# Fitting a minibinder around a phenylalanine loop

A phenylalanine in a loop was the most distinctive residue of this site on a bacterial HEPN domain-containing protein, an oily ring among charged and polar neighbours. A 66-residue minibinder was modelled against it. All structures and effects described here were predictions from a structural model, plausible but not verified by experiment.

Target sequence: MKDEAKTWLDQAEESLKDAEFLYNGSRYSMAVYCCHQALEKLLKGCIVQFANQLPPKSHNLDALARQTTLKFPEIWLEDLAEITRHFWRVRYPDFQRFVYTSKESVEPTYSKTQEVFIWIKQQLPH

Starting binder: QEAKIRALIAKAKTSKSPEVEANREKILAHFEKILRLAEAGTLEQDDNYEDHMGYLLISSDVLKGQ

Computed backbone of the complex, before any changes:
Amino acid sequence: MKDEAKTWLDQAEESLKDAEFLYNGSRYSMAVYCCHQALEKLLKGCIVQFANQLPPKSHNLDALARQTTLKFPEIWLEDLAEITRHFWRVRYPDFQRFVYTSKESVEPTYSKTQEVFIWIKQQLPH
Amino acid sequence: QEAKIRALIAKAKTSKSPEVEANREKILAHFEKILRLAEAGTLEQDDNYEDHMGYLLISSDVLKGQ
Repeated sequence: MKDEAKTWLDQAEESLKDAEFLYNGSRYSMAVYCCHQALEKLLKGCIVQFANQLPPKSHNLDALARQTTLKFPEIWLEDLAEITRHFWRVRYPDFQRFVYTSKESVEPTYSKTQEVFIWIKQQLPH
Repeated sequence: QEAKIRALIAKAKTSKSPEVEANREKILAHFEKILRLAEAGTLEQDDNYEDHMGYLLISSDVLKGQ
């Protein structure tokens, strides 16, 4: 694995640990924010590793995924776009509905993040 | 983009959504800032362009349901 890609992967794993800690601690808005951060960093590492490019300054997960050259299921690109919406909702709470008030409200996002993270990590060389 | 921003402003002025009612003045001020950048032709060059697009995205999710 390229050194810069490994640095992105290590930072992505720290963000995933943060998401898990916050999720288990009932801090749901910050948990989904960290889900987004984990996937953003991991996808940026993939852009370095597989496309040999500087990652763009973007928070848009489906756009980042398209730049990795990895072949994501189309349904996962939609899931990544939805996770990106959570980033913006946490950052700009002016339009927050009471979405982040229970574990049930964020569990689908948390579970999808884990699934996609594991799959992407399996694509990376050792 | 101007027309989309103006449509969102119009919806935000009369929205009965509790989130919008609680934050209406702040929402309108933020939309007006984005609109002024678009009117000046400088929106895409603004350092916060992605943030502006993200704000419009989540606002559309709430306001289009009206």

That ring, target F95, lay against E19, V20 and I27 of binder helix 2 and Y55, I58, S59 and V62 of helix 3. Next to it, target D94 made polar contacts with binder N23, K26 and Y55. Binder E50 reached a second target loop at S58 and H59, while binder D51, L57, I58 and D61 met the target's helical residues R85, W88, R89 and R91.

Each round made two replacements in the best design so far, called the reference, which changed only when a variant outranked it.

## Round 1: I27G and F31M

Swapped into the reference, I27G and F31M impaired predicted binding. In helix 2, I27 had rested against target D94 and F95, and F31 had grazed F95. Neither new residue kept a steady contact. Glycine removes the side chain and tends to loosen helices, either of which could have contributed.

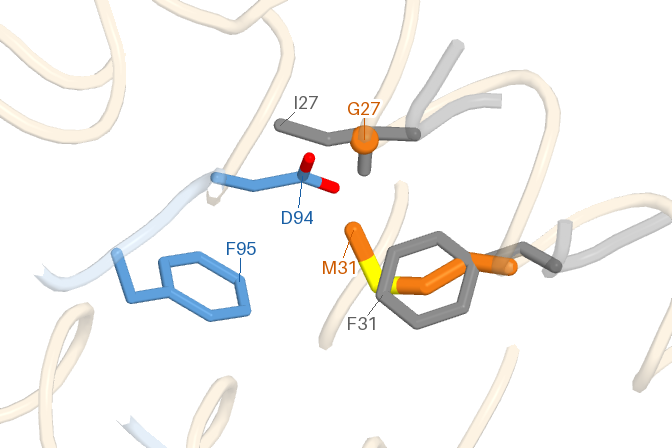
I27G and F31M near target D94 and F95, with old side chains in gray, new ones in orange and target residues in blue. These views use one predicted model apiece and draw its polar contacts as dashes; the text goes by what most predictions agree on, which may be fewer bonds.

## Round 2: E50L and Y55F

Here is what E50L and Y55F did to this binder: they sharply lowered predicted affinity. In helix 3, E50 had hydrogen-bonded to target S58 and the H59 backbone, and Y55 to target D94. Neither new side chain could form such bonds, a plausible reason why the variant could not be placed reliably.

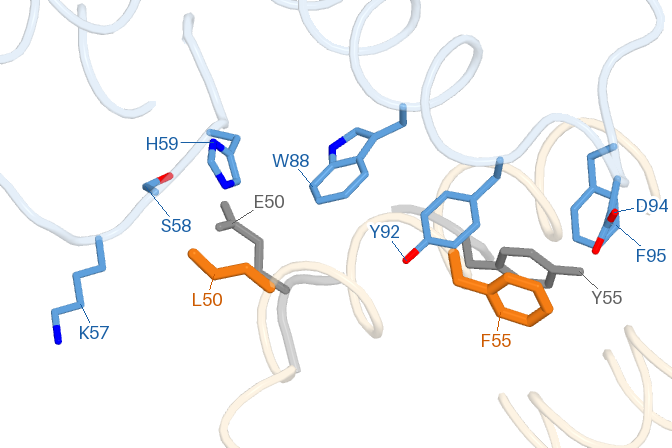
E50L and Y55F with target S58, H59, W88, Y92, D94 and F95.

## Round 3: N23I and I27Y

N23I and I27Y, when placed in the reference, shifted modelled binding very unfavorably. I23 still touched target D94 but lacked asparagine's hydrogen bond to its backbone, and Y27 kept target F95 while losing D94. Contacts also changed along helix 3, suggesting that these helix 2 replacements had shifted the whole binder.

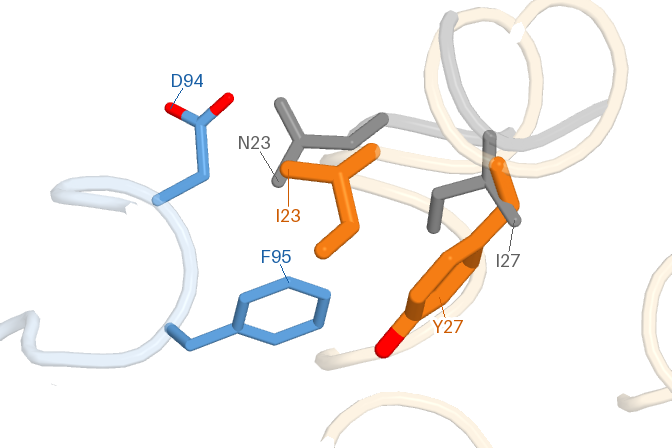
N23I and I27Y by target D94 and F95, with the old binder laid onto the new pose.

## Round 4: N23S and E50D

Introducing N23S and E50D severely impaired computed binding. S23 still hydrogen-bonded to target D94, but D50 lost the bonds to target S58 and H59 and only brushed K57 and W88. Binder H30 and D51 also stopped packing against target Y92. Aspartate is one carbon shorter than glutamate, so reach may have mattered as well as charge.

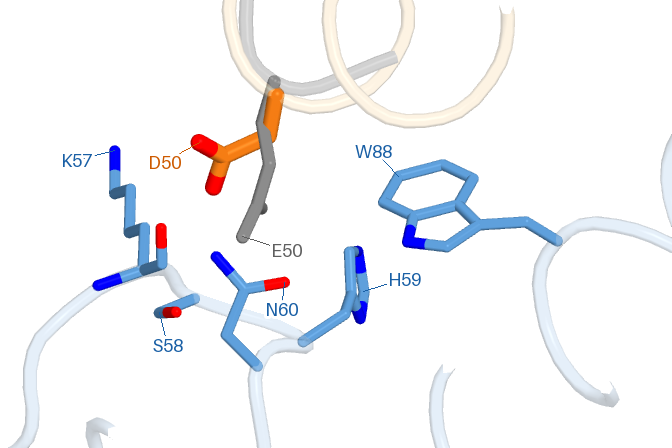
E50D with target K57, S58, H59, N60 and W88.

## Round 5: F31L and E50M

The effect of F31L and E50M was a large drop in predicted affinity, with no dependable bound arrangement. F31 had made only glancing contact with target F95, whereas E50 had bonded to the target's S58 loop. Methionine offers similar length without the carboxylate, hinting that reach alone was insufficient.

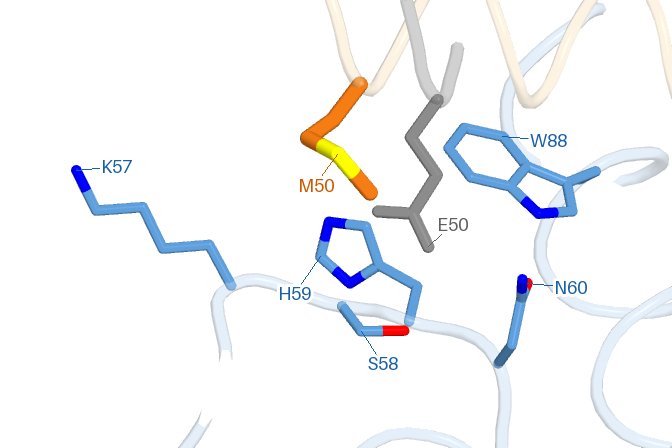
E50M beside target residues K57 to N60 and W88.

## Round 6: E19S and V62A

E19S and V62A, when placed in the reference, shifted predicted binding favorably. In helix 2, S19 gave up glutamate's salt bridge to target R97 but lay against R97 and F95. In helix 3, A62 kept valine's contact with target F95. Smaller residues may have fitted the loop more easily, though the contacts did not clearly explain the gain. Both were carried forward.

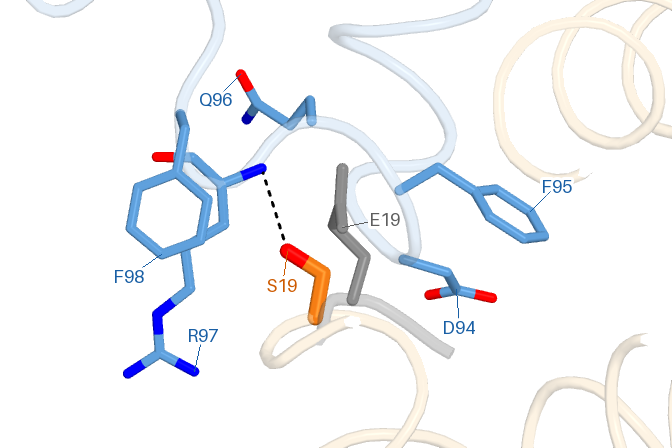
E19S with target D94, F95, Q96, R97 and F98.

## Round 7: D51N and Y55F

Swapped into the new reference, D51N and Y55F weakened modelled binding. Neutral N51 lost the salt bridge to target R91 and the packing against W88 and Y92, leaving a hydrogen bond from its own backbone to Y92. F55 stayed against target Y92 and F95 but could not bond to D94. The loss was milder than in round 2, which also included Y55F, casting suspicion on E50L there.

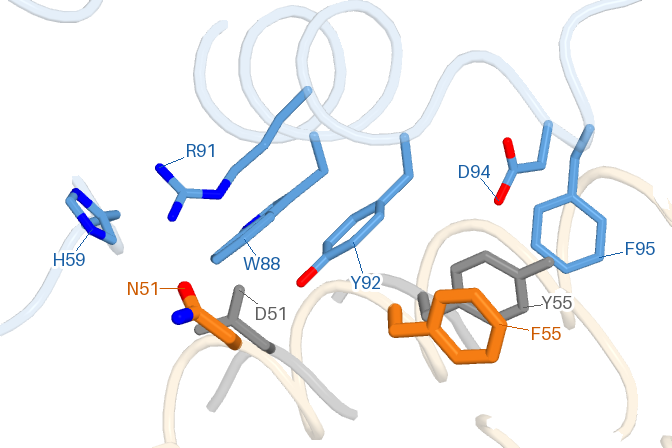
D51N and Y55F with target W88, R91, Y92, D94 and F95.

## Round 8: E50Y and D51F

Here is what E50Y and D51F did: they greatly lowered expected affinity. The two acids had linked helix 3 to target S58, H59, N60, R91 and Y92 through polar bonds. Bulky rings probably could not sustain that network, and no trustworthy complex emerged.

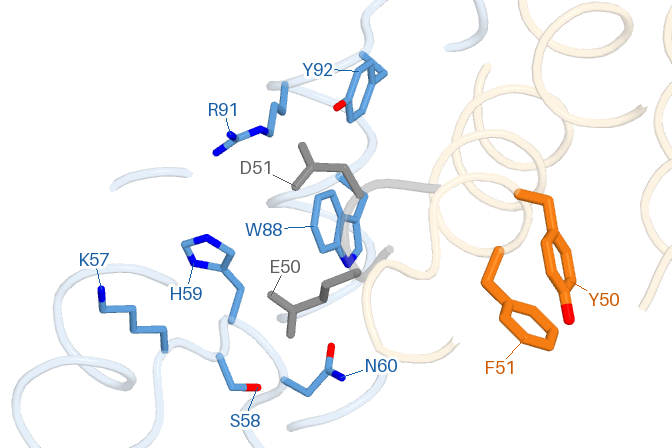
E50Y and D51F near target S58, H59, W88, R91 and Y92, with the variant laid onto the earlier design's pose.

## Round 9: K26H and I58T

K26H and I58T, once in the reference, moved predicted binding unfavorably. K26 in helix 2 had formed a salt bridge with target D94, which the shorter, mostly neutral histidine hardly reached. I58 in helix 3 had leaned on target W88 and R89, which the smaller, more polar threonine only skimmed. Either loss could have explained the decline.

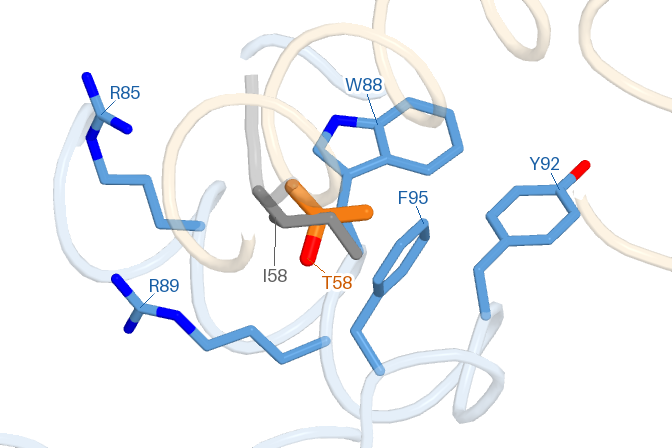
I58T with target R85, W88, R89, Y92 and F95.

## Round 10: P18F and G54V

Putting P18F and G54V into the reference badly impaired computed binding. P18 in helix 2 had scarcely touched target R97, and G54 in helix 3 had just brushed target W88. Valine may have crowded that tryptophan, but the variant's placement was too uncertain to tell.

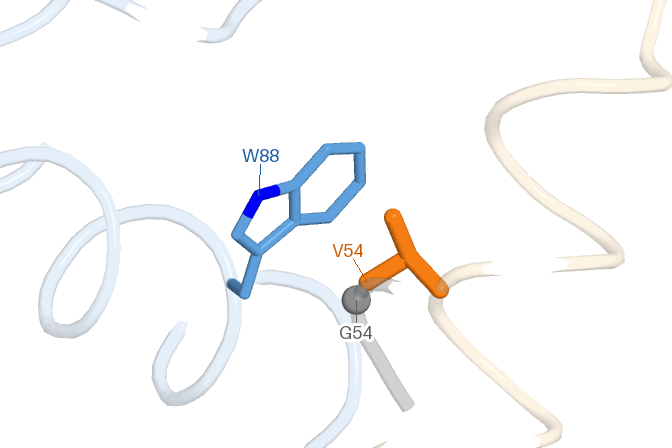
G54V beside target W88.

## Round 11: I27Y and E50H

The result of I27Y and E50H was much lower predicted affinity. Y27 kept the packing against target D94 and F95 and added a hydrogen bond to the D94 backbone. H50, however, rested only on target K57, losing glutamate's bonds to S58, H59 and N60. Binder H30 and D51 also lost packing against target Y92. The added bond apparently could not compensate.

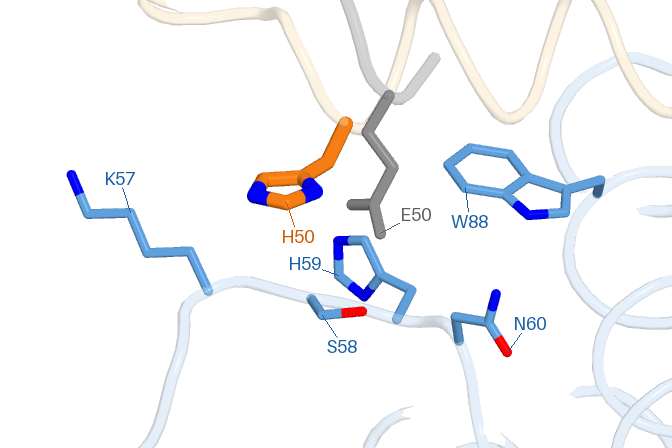
E50H with target K57, S58, H59, N60 and W88.

## Round 12: Y55M and I58Q

Y55M and I58Q, when placed in the reference, shifted modelled binding far downward, leaving no convincing complex. Y55 had lain against target Y92 and F95 while bonding to D94, and I58 had covered target W88 and R89. Flexible methionine and polar glutamine probably matched this aromatic surface poorly.

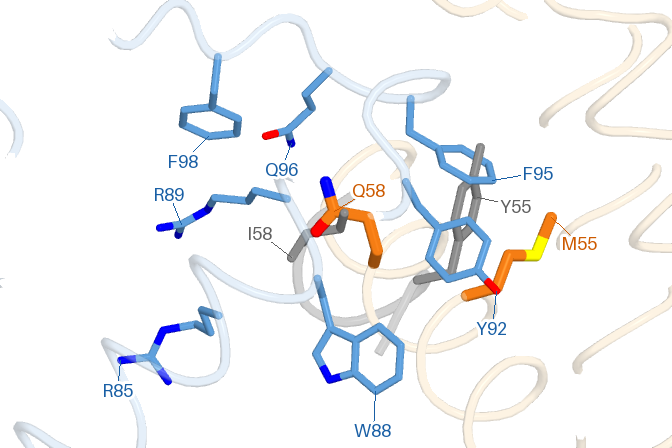
I58Q and Y55M with target R85, W88, R89, Y92 and F95.

## Round 13: P18E and S59Q

Swapped into the reference, P18E and S59Q strongly impaired predicted binding. Binder P18 had been peripheral, near target R97, while S59 in helix 3 had sat directly against target F95. Glutamine may have been too long for that space, although there was no reliable structure to show it.

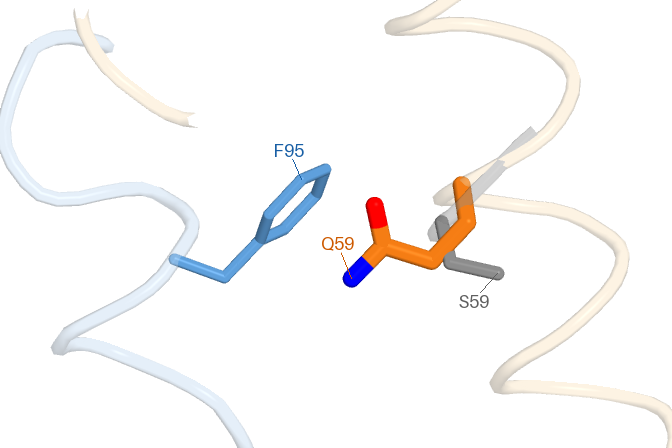
S59Q beside target F95.

## Round 14: L57F and S59H

Here is what L57F and S59H did: they cut computed affinity steeply. Binder L57 had rested on target R85, and binder S59 on target F95. With rings at both helix 3 positions, the binder found no well-defined placement, again consistent with crowding.

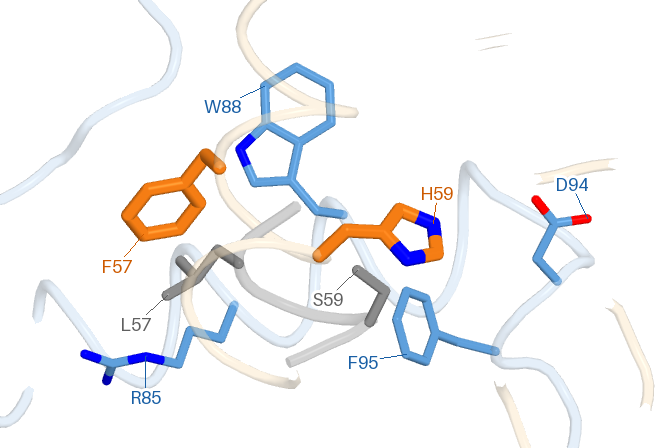
S59H and L57F with target R85, W88, D94 and F95.

## Round 15: D51M and S59L

D51M and S59L, set into the reference, shifted expected binding very unfavorably, and the bound arrangement became uncertain. Methionine removed the charge that had paired with target R91. Leucine suited target F95 chemically, but may have needed more room than serine had occupied.

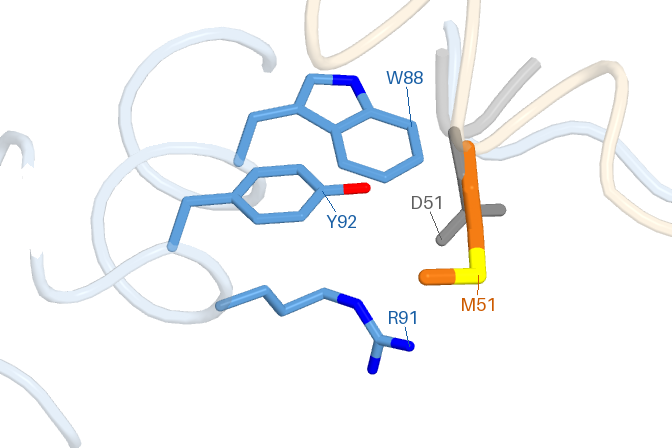
D51M with target W88, R91 and Y92.

## Round 16: L8F and L63F

Swapped into the reference, L8F and L63F boosted predicted binding. Position 8 in helix 1 had no steady target contact before or after. F63 in helix 3 touched target F95, as leucine had, while binder F31 now settled against F95 and binder Y55 against target D94. A snugger aromatic pocket was a plausible explanation, though F8 might have helped through the fold. Both were kept.

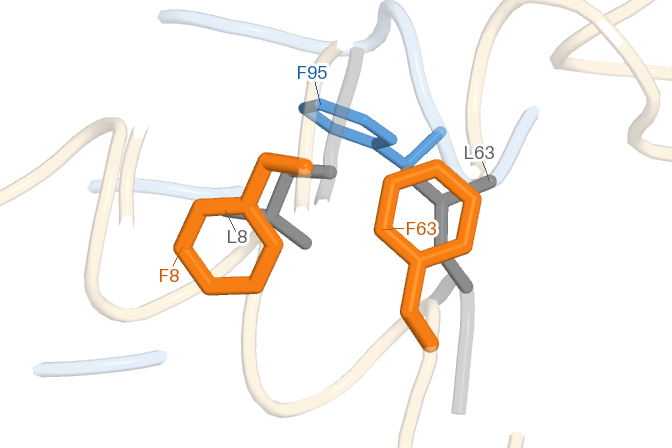
L63F and L8F, shown with target F95.

## Round 17: A7S and S59A

The effect of A7S and S59A was to raise modelled affinity. Neither residue at position 7 in helix 1 steadily touched the target. A59 preserved serine's contact with target F95, and dropping the hydroxyl probably gave the ring a less polar neighbour without adding bulk. Their contributions were not separated, and both entered the reference.

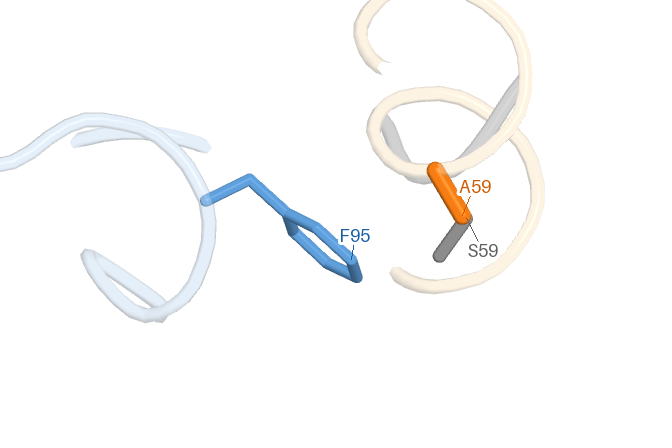
S59A beside target F95.

## Round 18: N23M and I27Q

N23M and I27Q, when placed in the reference, shifted predicted binding unfavorably. M23 lost the hydrogen bond to the target D94 backbone, while Q27 gained one and still touched D94 and F95. Moving the bond along helix 2 seemed an unequal trade, and binder S19, E50 and I58 also lost some packing.

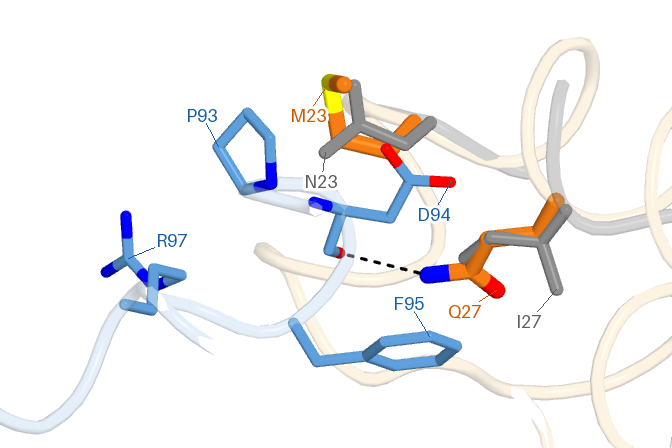
I27Q and N23M with target P93, D94, F95 and R97.

## Round 19: E50S and A59I

Introducing E50S and A59I severely impaired computed binding and left no credible complex. Serine was probably too short to reproduce glutamate's bonds to target S58 and H59, and branched isoleucine may have overfilled alanine's space against target F95.

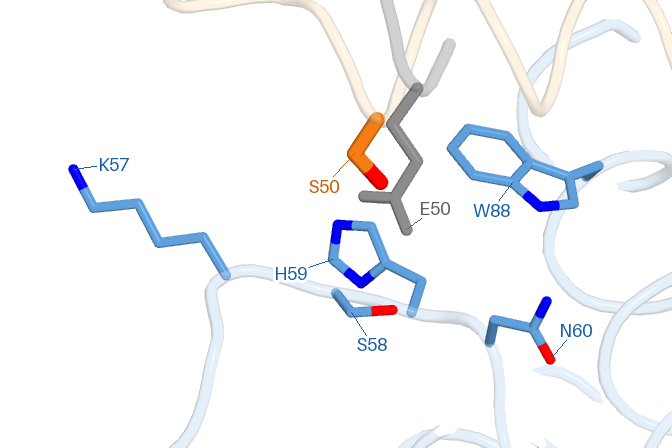
E50S with target K57, S58, H59, N60 and W88.

## The resulting binder: A7S, L8F, E19S, S59A, V62A and L63F

The best design was the reference established in round 17, which also carried the replacements from rounds 6 and 16. Its predicted binding was far better than the starting binder's, and its interface was modelled with confidence.

Final binder: QEAKIRSFIAKAKTSKSPSVEANREKILAHFEKILRLAEAGTLEQDDNYEDHMGYLLIASDAFKGQ

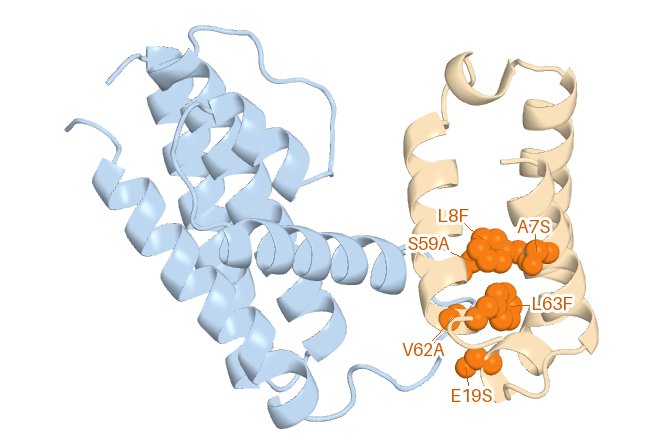
The whole final complex, with the target in pale blue, the binder in pale orange and side chains that differ from the start as orange spheres.

## What this target wanted from a binder

The predictions favored a close, largely nonpolar pocket around target F95, combining large binder side chains (I27, F31, Y55, I58 and F63) with small ones (S19, A59 and A62). Position 59 appeared especially short of room: serine and alanine fitted, while every variant with glutamine, histidine, leucine or isoleucine there fared far worse.

Around the pocket, they favored precisely placed polar groups. Binder E50 bonded to the target's S58 and H59 loop, and every variant that replaced it suffered a large predicted loss, even with aspartate. Binder D51 supplied a carboxylate to target R91 and Y92, while the binder's N23 amide, K26 amine and Y55 hydroxyl held target D94. Binder H30 against target Y92, and binder D61 paired with target R85 and R89, were present in the final interface but were never varied.

The predictions argued against shortening or neutralizing those polar anchors, giving up isoleucine at binder 27 or 58, and adding much bulk at 59 or possibly 54. Because replacements always came in pairs, the recurring patterns at positions 50 and 59 were firmer guides than any single round.